The surface this antibody Fv covered was mostly helical and heavily charged. A band of arginines and a lysine ran across it, beside a patch where small side chains sat among acidic ones. It belonged to an HPt domain-containing protein from Salibaculum.

Here is the target sequence: MRAEDLLEACLTDLGRHLRRLEDDYRLAEGERLEKRLRAIVGLAERIGMRHVARVGADAHYCHMAGDEPALAATLSRLMRLLTASLDEIGLTRPLS

And here is the starting design: VH: QITLKESGPTLVKPTQTLTLTCTVSGFSLTRYEVNWIRQPPGKALEWLGVIFFPGSTFYNAAFMSRLTITKDNSKNQVVLTMNNMDPVDTATYYCARLQEGIDEIIKAYWGQGTLVTVSS VL: DIQMTQSPSSLSASVGDRVTITCKASQDIIDMLAWYQQKPGKAPKLLIYDADSLETGVPDRFSGSGYGTDFTFTISSLQPEDIATYFCQQLAETPLTFGQGTKLEIK

The two are predicted to dock like this:
């Protein structure tokens, strides 16, 4: 398997998690949110998206610490960062 | 309406190359991936590969030596090519979009399938 | 790759019975599991997505549950039209792998 093919697969998997991330938070699905953040961090690390991995890890820490204002802020930043990163390579829907 | 439809030959001789076309409607190949899946008669579904919307591909390792997926975005067509067909490759072949979109009710769209028989 | 192990491979039950089918993922897939019904000669039909969400138009006798690696599909009261093969699919990680299926028959 070529490195480019692995990159594209991981980015697509990241998109699937991104689409579910807001709902996990909004619906107070704390265990799903925790695992979602870990999955995002892991995928980001595999393909060298260091900034996404760092912000994802920050959100995960805030969630585990029960710091709701910090979680909301870091989660919002993560979603914006992921959306921008995936848009740059055309893997997300355009905003309407 | 979102639809996918497989077309191509229904009979192929051993060693020949299979070419199947998936024609899509109701969504753009510039925004969504298309998967190919097959099912031998009476057996489990086998995921073959995917072409992502930018044009890159990911193949099942068991098939990657003889499998190619290409597309033409302007014609709304995704093409499966599988070399060196063998009778064990007899199956119904499906194309499918398995990624949901924002505000969509249905999470998966499958073609009706086309049976390909590999026989002398 | 994530392997999906489904059990049982076949099942016979009477009309009105409660039917349970399980899938186990080789890695944590959170809730990213779909259940399909497939009748002979037809394309798979999505019944359940995200482990427990019922697809539009699917009767409420069908349900799904589970989280992480262990998932369950249930038909609360088996009907004659439910004769089919049922299988799961994980959507957490490419390649999007399938369970091997459960063939359901009526006694």
């Amino acid at each position: 398997m070529r490195a480019e093919d692995l990159l594209e697969a991981c980015l697509t998997d990241l998109g699937r998690h991104l689409r579910r991330l807001e709902d996990d938070y909004r619906l107070a699905e704390g265990e799903r949110l925790e695992k979602r953040l870990r999955a995002i961090v892991g995928l980001a690390e595999r393909i060298g998206m260091r900034h996404v991995a760092r912000v994802g890890a920050d959100a995960h820490y805030c969630h585990m610490a029960g710091d709701e204002p910090a979680l909301a802020a870091t989660l919002s930043r993560l979603m914006r960062l992921l959306t921008a990163s995936l848009d740059e390579i055309g893997l997300t829907r355009p905003l309407s | 309406q979102i639809t996918l439809k497989e077309s191509g030959p229904t009979l192929v001789k051993p060693t020949q190359t299979l070419t199947l076309t998936c024609t899509v409607s109701g969504f753009s190949l510039t925004r969504y991936e298309v998967n190919w899946i097959r099912q031998p008669p009476g057996k489990a579904l086998e995921w073959l590969g995917v072409i992502f919307f930018p044009g890159s591909t990911f193949y099942n390792a068991a098939f990657m030596s003889r499998l190619t997926i290409t597309k033409d975005n302007s014609k709304n067509q995704v093409v499966l090519t599988m070399n060196n067909m063998d009778p064990v490759d007899t199956a119904t072949y499906y194309c499918a979009r398995l990624q949901e979109g924002i505000d969509e009710i249905i999470k998966a769209y499958w073609g009706q399938g086309t049976l390909v028989t590999v026989s002398s | 790759d994530i392997q999906m192990t489904q059990s049982p491979s076949s099942l016979s039950a009477s009309v009105g019975d409660r039917v349970t089918i399980t899938c186990k993922a080789s890695q944590d897939i959170i809730d990213m599991l779909a259940w399909y019904q497939q009748k002979p000669g037809k394309a798979p039909k999505l019944l359940i997505y995200d482990a427990d969400s019922l697809e539009t138009g699917v009767p409420d006798r069908f349900s799904g549950s589970g989280y992480g690696t262990d998932f369950t599909f249930t038909i609360s009261s088996l009907q004659p039209e439910d004769i089919a093969t049922y299988f799961c699919q994980q959507l957490a990680e490419t390649p999007l792998t399938f369970g091997q299926g459960t063939k359901l028959e009526i006694k």

Everything I describe was computed, both the structures and the effects on binding, and none of it has been checked at the bench. I'll mark binder residues HC or LC, for heavy or light chain, numbered sequentially along each chain. Unmarked residues are the target's. Each step made one swap in the best design so far, which I'll call the baseline.

We began with LC I30->Q in CDR-L1, where isoleucine lay against R32, K35 and R36. The swap was predicted to be harmful and was dropped. No reliable bound structure emerged, but glutamine probably suited the hydrocarbon stems of those basic side chains less well.

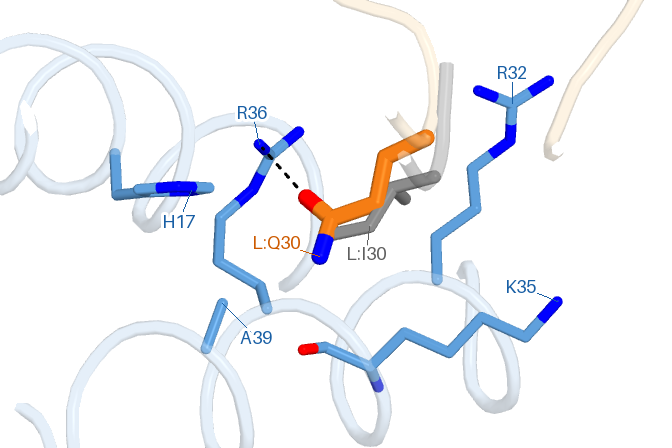
LC I30->Q, with the old side chain in gray, the new one in orange, and target residues including R32, K35 and R36 in blue. In every panel, a dashed line is a polar contact in that particular model; the discussion ignores those that don't recur across predictions.

Next came LC L96->Y in CDR-L3, where leucine rested on R16. This was predicted to be very harmful, so leucine stayed. The variant could not be placed with confidence; perhaps a rigid ring needed more room than the arginine left.

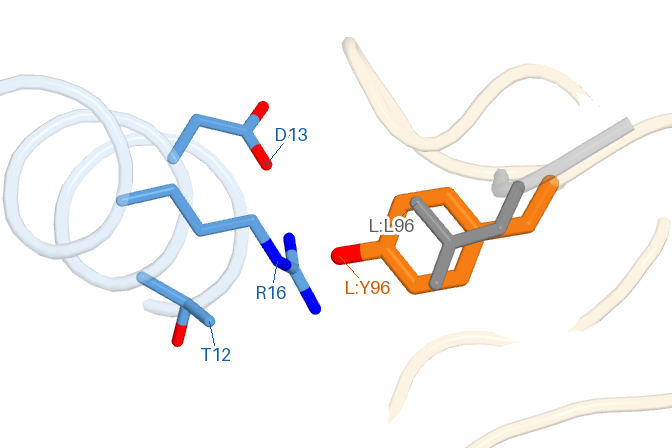
LC L96->Y overlaid on the baseline pose, near T12, D13 and R16.

Over in CDR-H2, HC F52->Y added a hydroxyl to a ring that covered E8, A9 and T12. The addition was predicted to be harmful, and the baseline held. The new contacts were uncertain, though burying a hydroxyl without a partner could account for the loss.

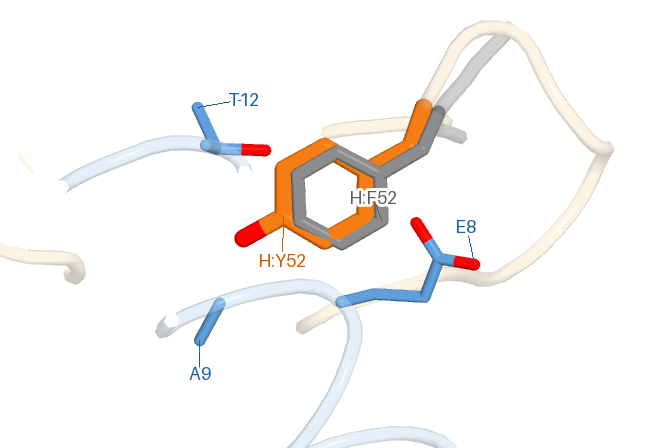
HC F52->Y beside E8, A9 and T12.

LC T94->Q changed a CDR-L3 threonine that touched A9 and hydrogen-bonded to D13 through both backbone and side chain. Predicted to be harmful, it was set aside. There was no dependable structure to inspect, but the longer glutamine may have overshot D13.

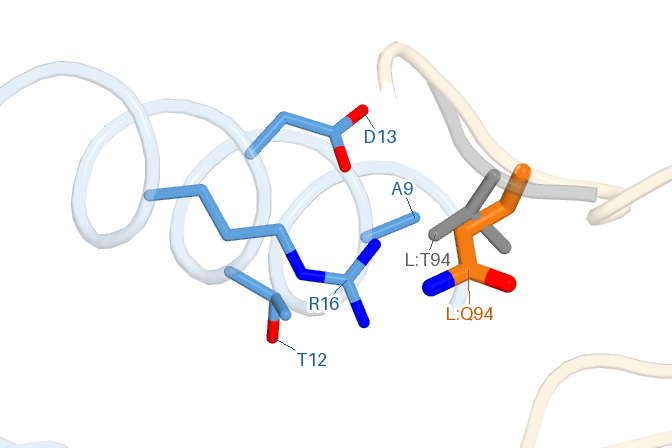
LC T94->Q with A9, T12, D13 and R16.

Back in CDR-L1, LC D28->S replaced an aspartate that leaned on K35 and formed a salt bridge with it. The swap came out as strongly harmful in the prediction, and aspartate remained. The binding geometry was unresolved, but losing the charge that paired with lysine was the likely cost.

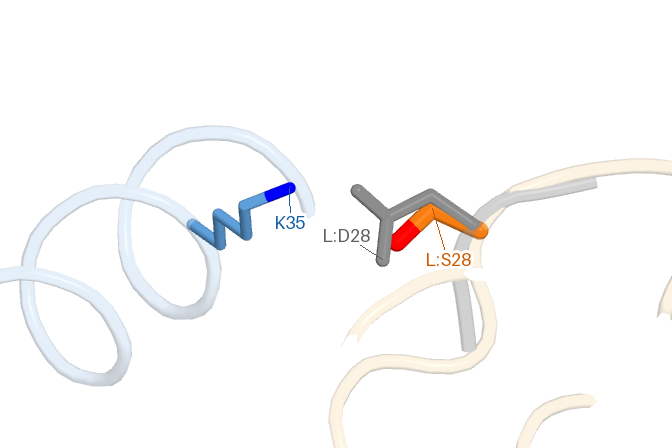
LC D28->S superimposed on the baseline pose, next to K35.

In the same loop, LC M32->S shortened a methionine that stretched across R16, H17 and R20. It was predicted to be very harmful and was not kept. The model settled on no clear arrangement; presumably serine was too small and polar to cover that surface.

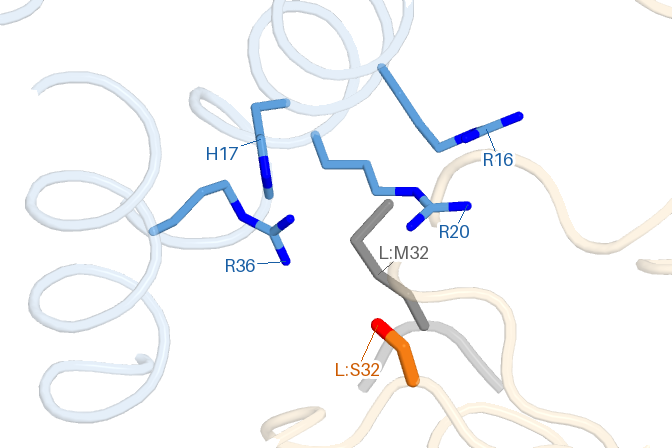
LC M32->S among R16, H17, R20 and R36.

LC M32->E put a negative charge where that methionine met the same two arginines and histidine. Here too the predicted effect was very harmful, leaving methionine in place. I can't give you trustworthy new contacts, but together the two swaps suggested a need for nonpolar bulk that an opposite charge could not replace.

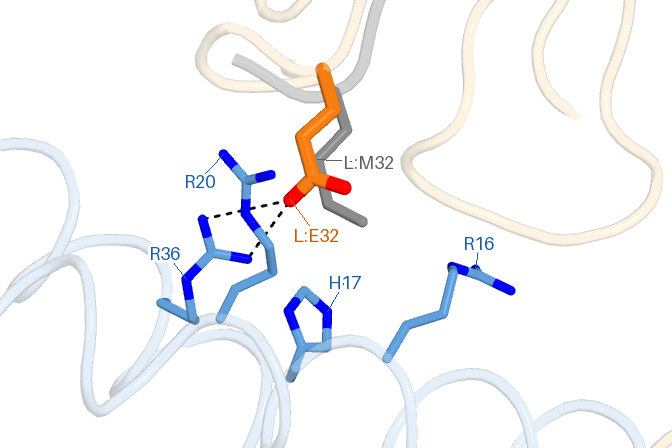
LC M32->E among R16, H17, R20 and R36.

The next step, LC T94->Y, brought an aromatic ring to the position where threonine met A9 and hydrogen-bonded to D13. It was predicted to be severely harmful, and threonine was retained. With no firm structure to go on, I can only suggest that the ring crowded the site and carried its hydroxyl too far from D13.

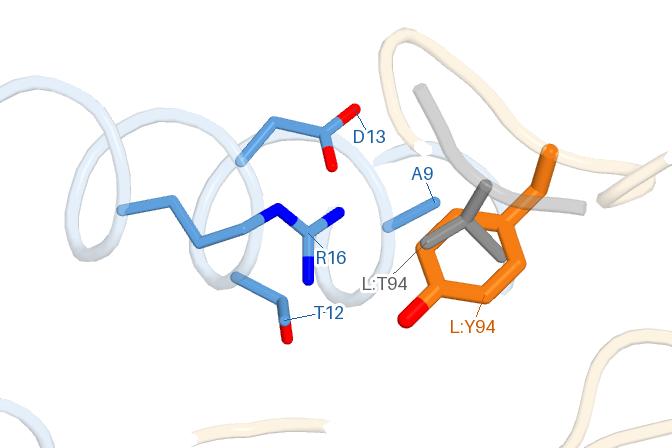
LC T94->Y with A9, T12, D13 and R16.

With LC I30->T, the isoleucine against R32, K35 and R36 became a smaller residue that was likewise beta-branched. That was predicted to be harmful, and the baseline stood. The fit remained uncertain, but as with glutamine, a polar group seemed a poor substitute for hydrocarbon.

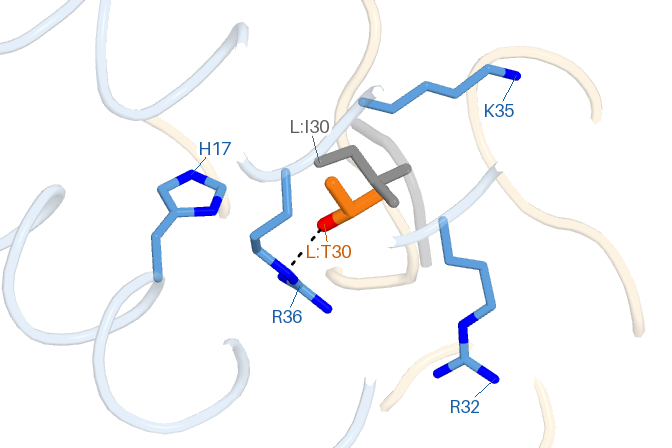
LC I30->T near H17, R32, K35 and R36.

In CDR-L2, LC D50->Q exchanged an aspartate, salt-bridged to R20, for a neutral amide. The prediction marked this as harmful, so it went no further. Although the complex was poorly defined, the chemistry offered a plausible reason: an amide can hydrogen-bond to arginine but cannot balance its charge.

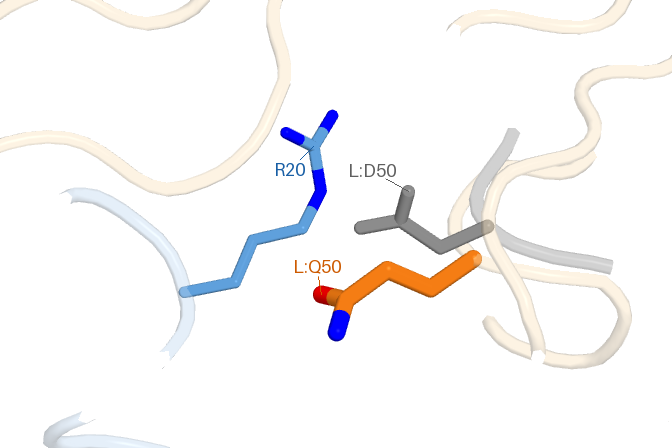
LC D50->Q next to R20.

Then came LC D31->W in CDR-L1. This aspartate lay against R32 and formed salt bridges with R32 and R36, while also sitting near the like charge of D24. Tryptophan was predicted to be very harmful and was discarded. Its position could not be pinned down, but the lost salt bridges and added bulk probably outweighed any relief from repulsion.

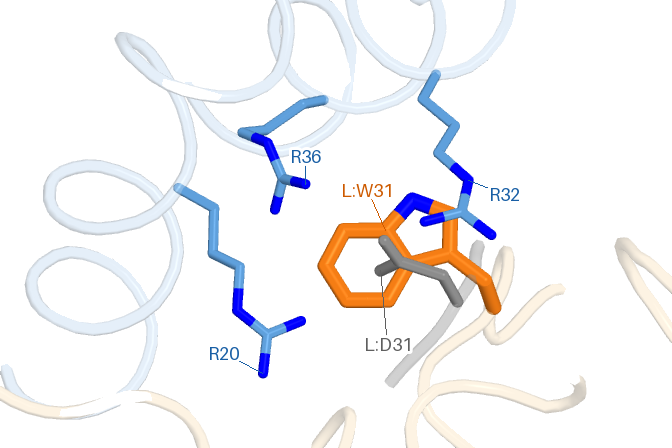
LC D31->W among R20, R32 and R36.

HC F52->I traded the ring over E8, A9 and T12 for a branched aliphatic side chain. The trade was predicted to be harmful, and phenylalanine stayed. No convincing bound arrangement appeared. Taken with the tyrosine result, this suggested that the patch preferred a side chain that was both flat and wholly nonpolar.

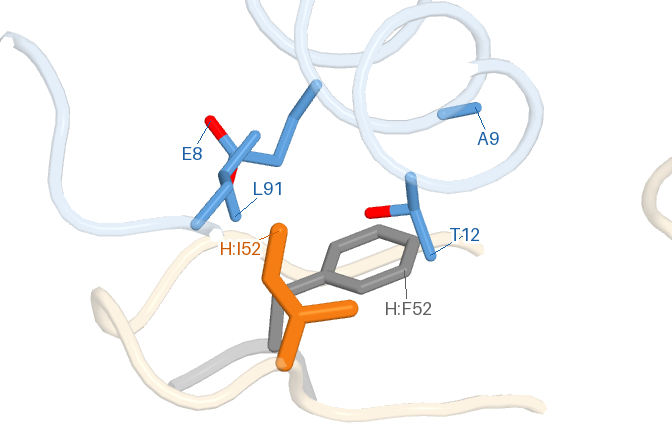
HC F52->I overlaid on the baseline pose, with E8, A9, T12 and L91.

LC I30->W placed a large aromatic group where isoleucine contacted R32, K35 and R36. Predicted to be strongly harmful, it left the baseline unchanged. The new contacts were unreliable, but overcrowding seemed likely. Alongside glutamine and threonine, tryptophan pointed to a site that cared about size as well as polarity.

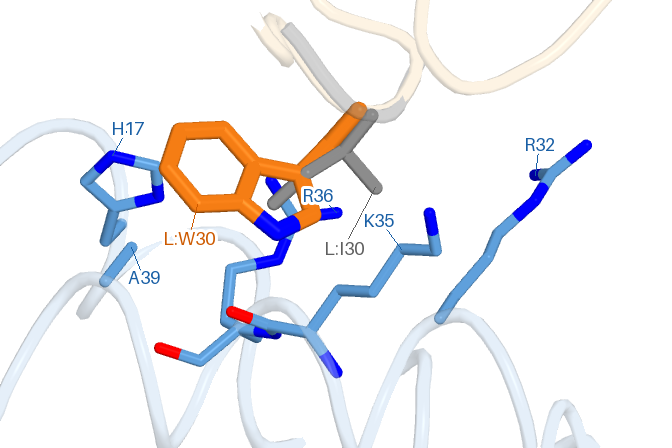
LC I30->W superimposed on the baseline pose, near H17, R32, K35, R36 and A39.

LC D50->E kept the negative charge that paired with R20 and lengthened the side chain by one carbon. This was predicted to be very harmful, and aspartate was kept. No secure structure was available to explain so large an effect. Since glutamine and glutamate are both longer than aspartate, reach may have mattered here at least as much as charge.

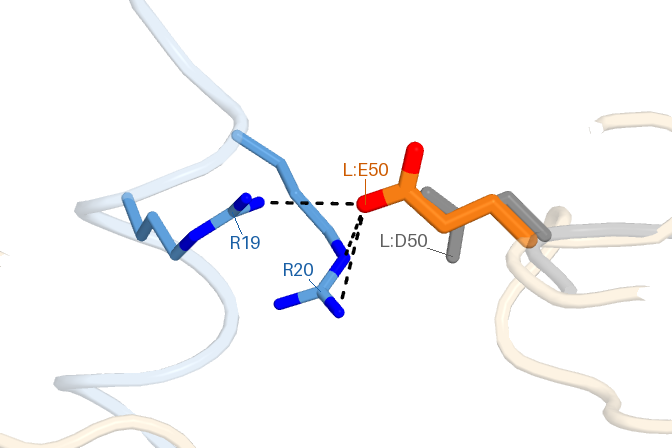
LC D50->E beside R19 and R20.

With LC T94->P, a proline took the place of the threonine that touched A9 and held D13 by backbone and side chain. The predicted effect was severely harmful, so the swap was dropped. The binding mode was unclear, but proline has neither a backbone NH nor a hydroxyl to offer. Disturbing the hydrogen bonds to D13 could explain all three results at this position.

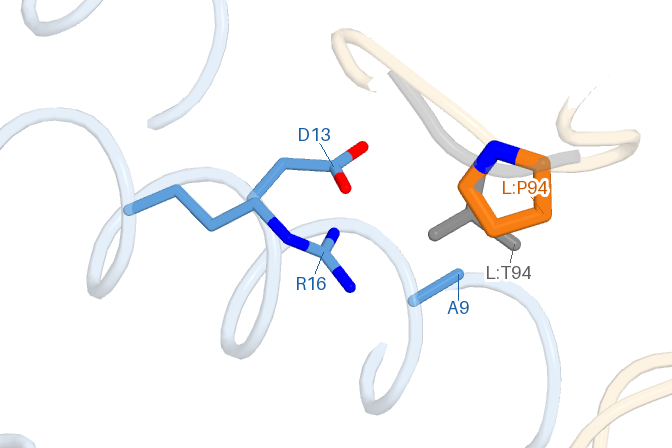
LC T94->P overlaid on the baseline pose, with A9, D13 and R16.

In CDR-H3, HC E104->K reversed the charge of a glutamate that formed a salt bridge with R93. The swap was predicted to be very helpful, and this variant became the baseline. In the new model, lysine only grazed R19 and D23, contacts too slight to explain the gain on their own. Perhaps giving up the pairing with R93 let the loop settle nearer the acidic E22 and D23, where a positive charge would be more welcome.

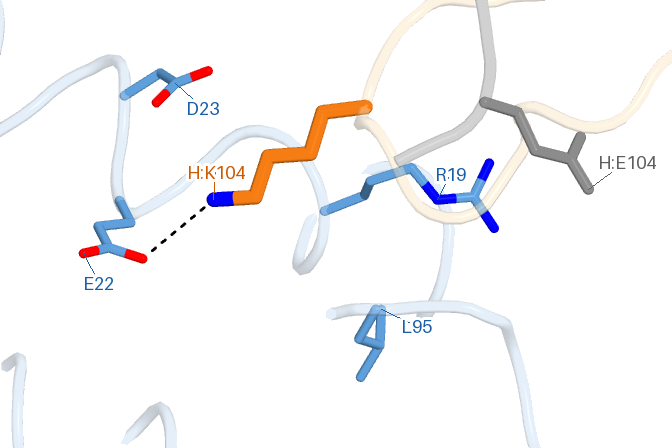
HC E104->K, with the earlier binder superimposed on the new pose, near R19, E22, D23 and L95.

On that baseline, HC F53->R in CDR-H2 replaced a phenylalanine that rested on G90, L91 and T92. It was predicted to be helpful and was carried forward. The arginine itself merely brushed L86 and G90, but contacts shifted elsewhere. HC E33 gained a hydrogen bond to T12, HC I106 came to lie against R19, and LC D31 added a salt bridge with R20. Meanwhile HC P54 lost touch with L91, HC S56 left E8, and HC E100 gave up its salt bridge with R19. The benefit may therefore have come from a resettling of the wider interface.

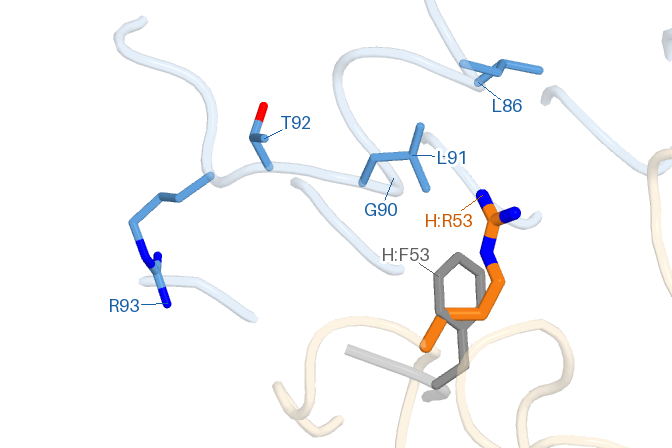
HC F53->R with L86, G90, L91, T92 and R93.

The best design overall carried HC E104->K and HC F53->R, with the light chain unchanged. It was predicted to be far better than the start, though confidence in its modeled interface was only moderate. In that model, HC K104 formed a salt bridge with E22.

Here is its sequence: VH: QITLKESGPTLVKPTQTLTLTCTVSGFSLTRYEVNWIRQPPGKALEWLGVIFRPGSTFYNAAFMSRLTITKDNSKNQVVLTMNNMDPVDTATYYCARLQEGIDKIIKAYWGQGTLVTVSS VL: DIQMTQSPSSLSASVGDRVTITCKASQDIIDMLAWYQQKPGKAPKLLIYDADSLETGVPDRFSGSGYGTDFTFTISSLQPEDIATYFCQQLAETPLTFGQGTKLEIK

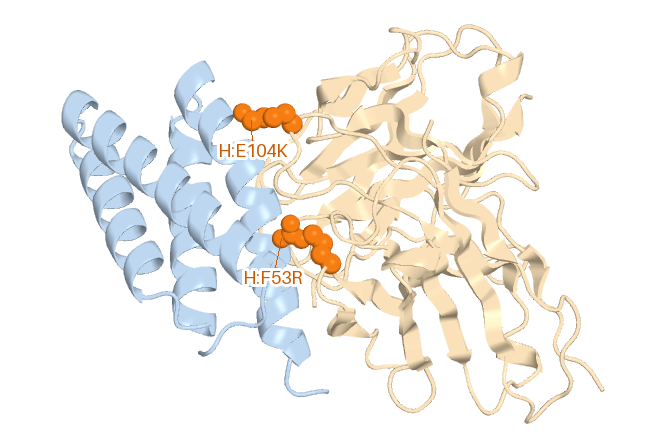
The whole final complex, with the target in pale blue, the binder in pale orange, and the side chains from HC E104->K and HC F53->R as orange spheres.

So what did this target want from a binder? Along its basic band, the predictions favored short acidic side chains: LC D28 facing K35, LC D31 facing R20, R32 and R36, and LC D50 facing R19 and R20. Between those charges they favored medium-sized nonpolar residues, with LC I30 against R32, K35 and R36, LC M32 over R16 and H17, and LC L96 on R16. The neighboring patch suited a plain aromatic ring at HC F52, over E8, A9 and T12, and a small hydrogen-bonding residue at LC T94 for D13.

In the heavy chain, the predictions also preferred lysine to glutamate at HC 104, near E22, and arginine to phenylalanine at HC 53, for less certain reasons. They argued against putting bulky rings at the tested light-chain positions, making the nonpolar contacts at LC I30, LC M32 or HC F52 more polar, removing the aspartates' charges, or placing proline at LC 94. And even on this arginine-rich surface, glutamate was disfavored at LC 32 and LC 50: a complementary charge seemed to help only when the side chain also fitted.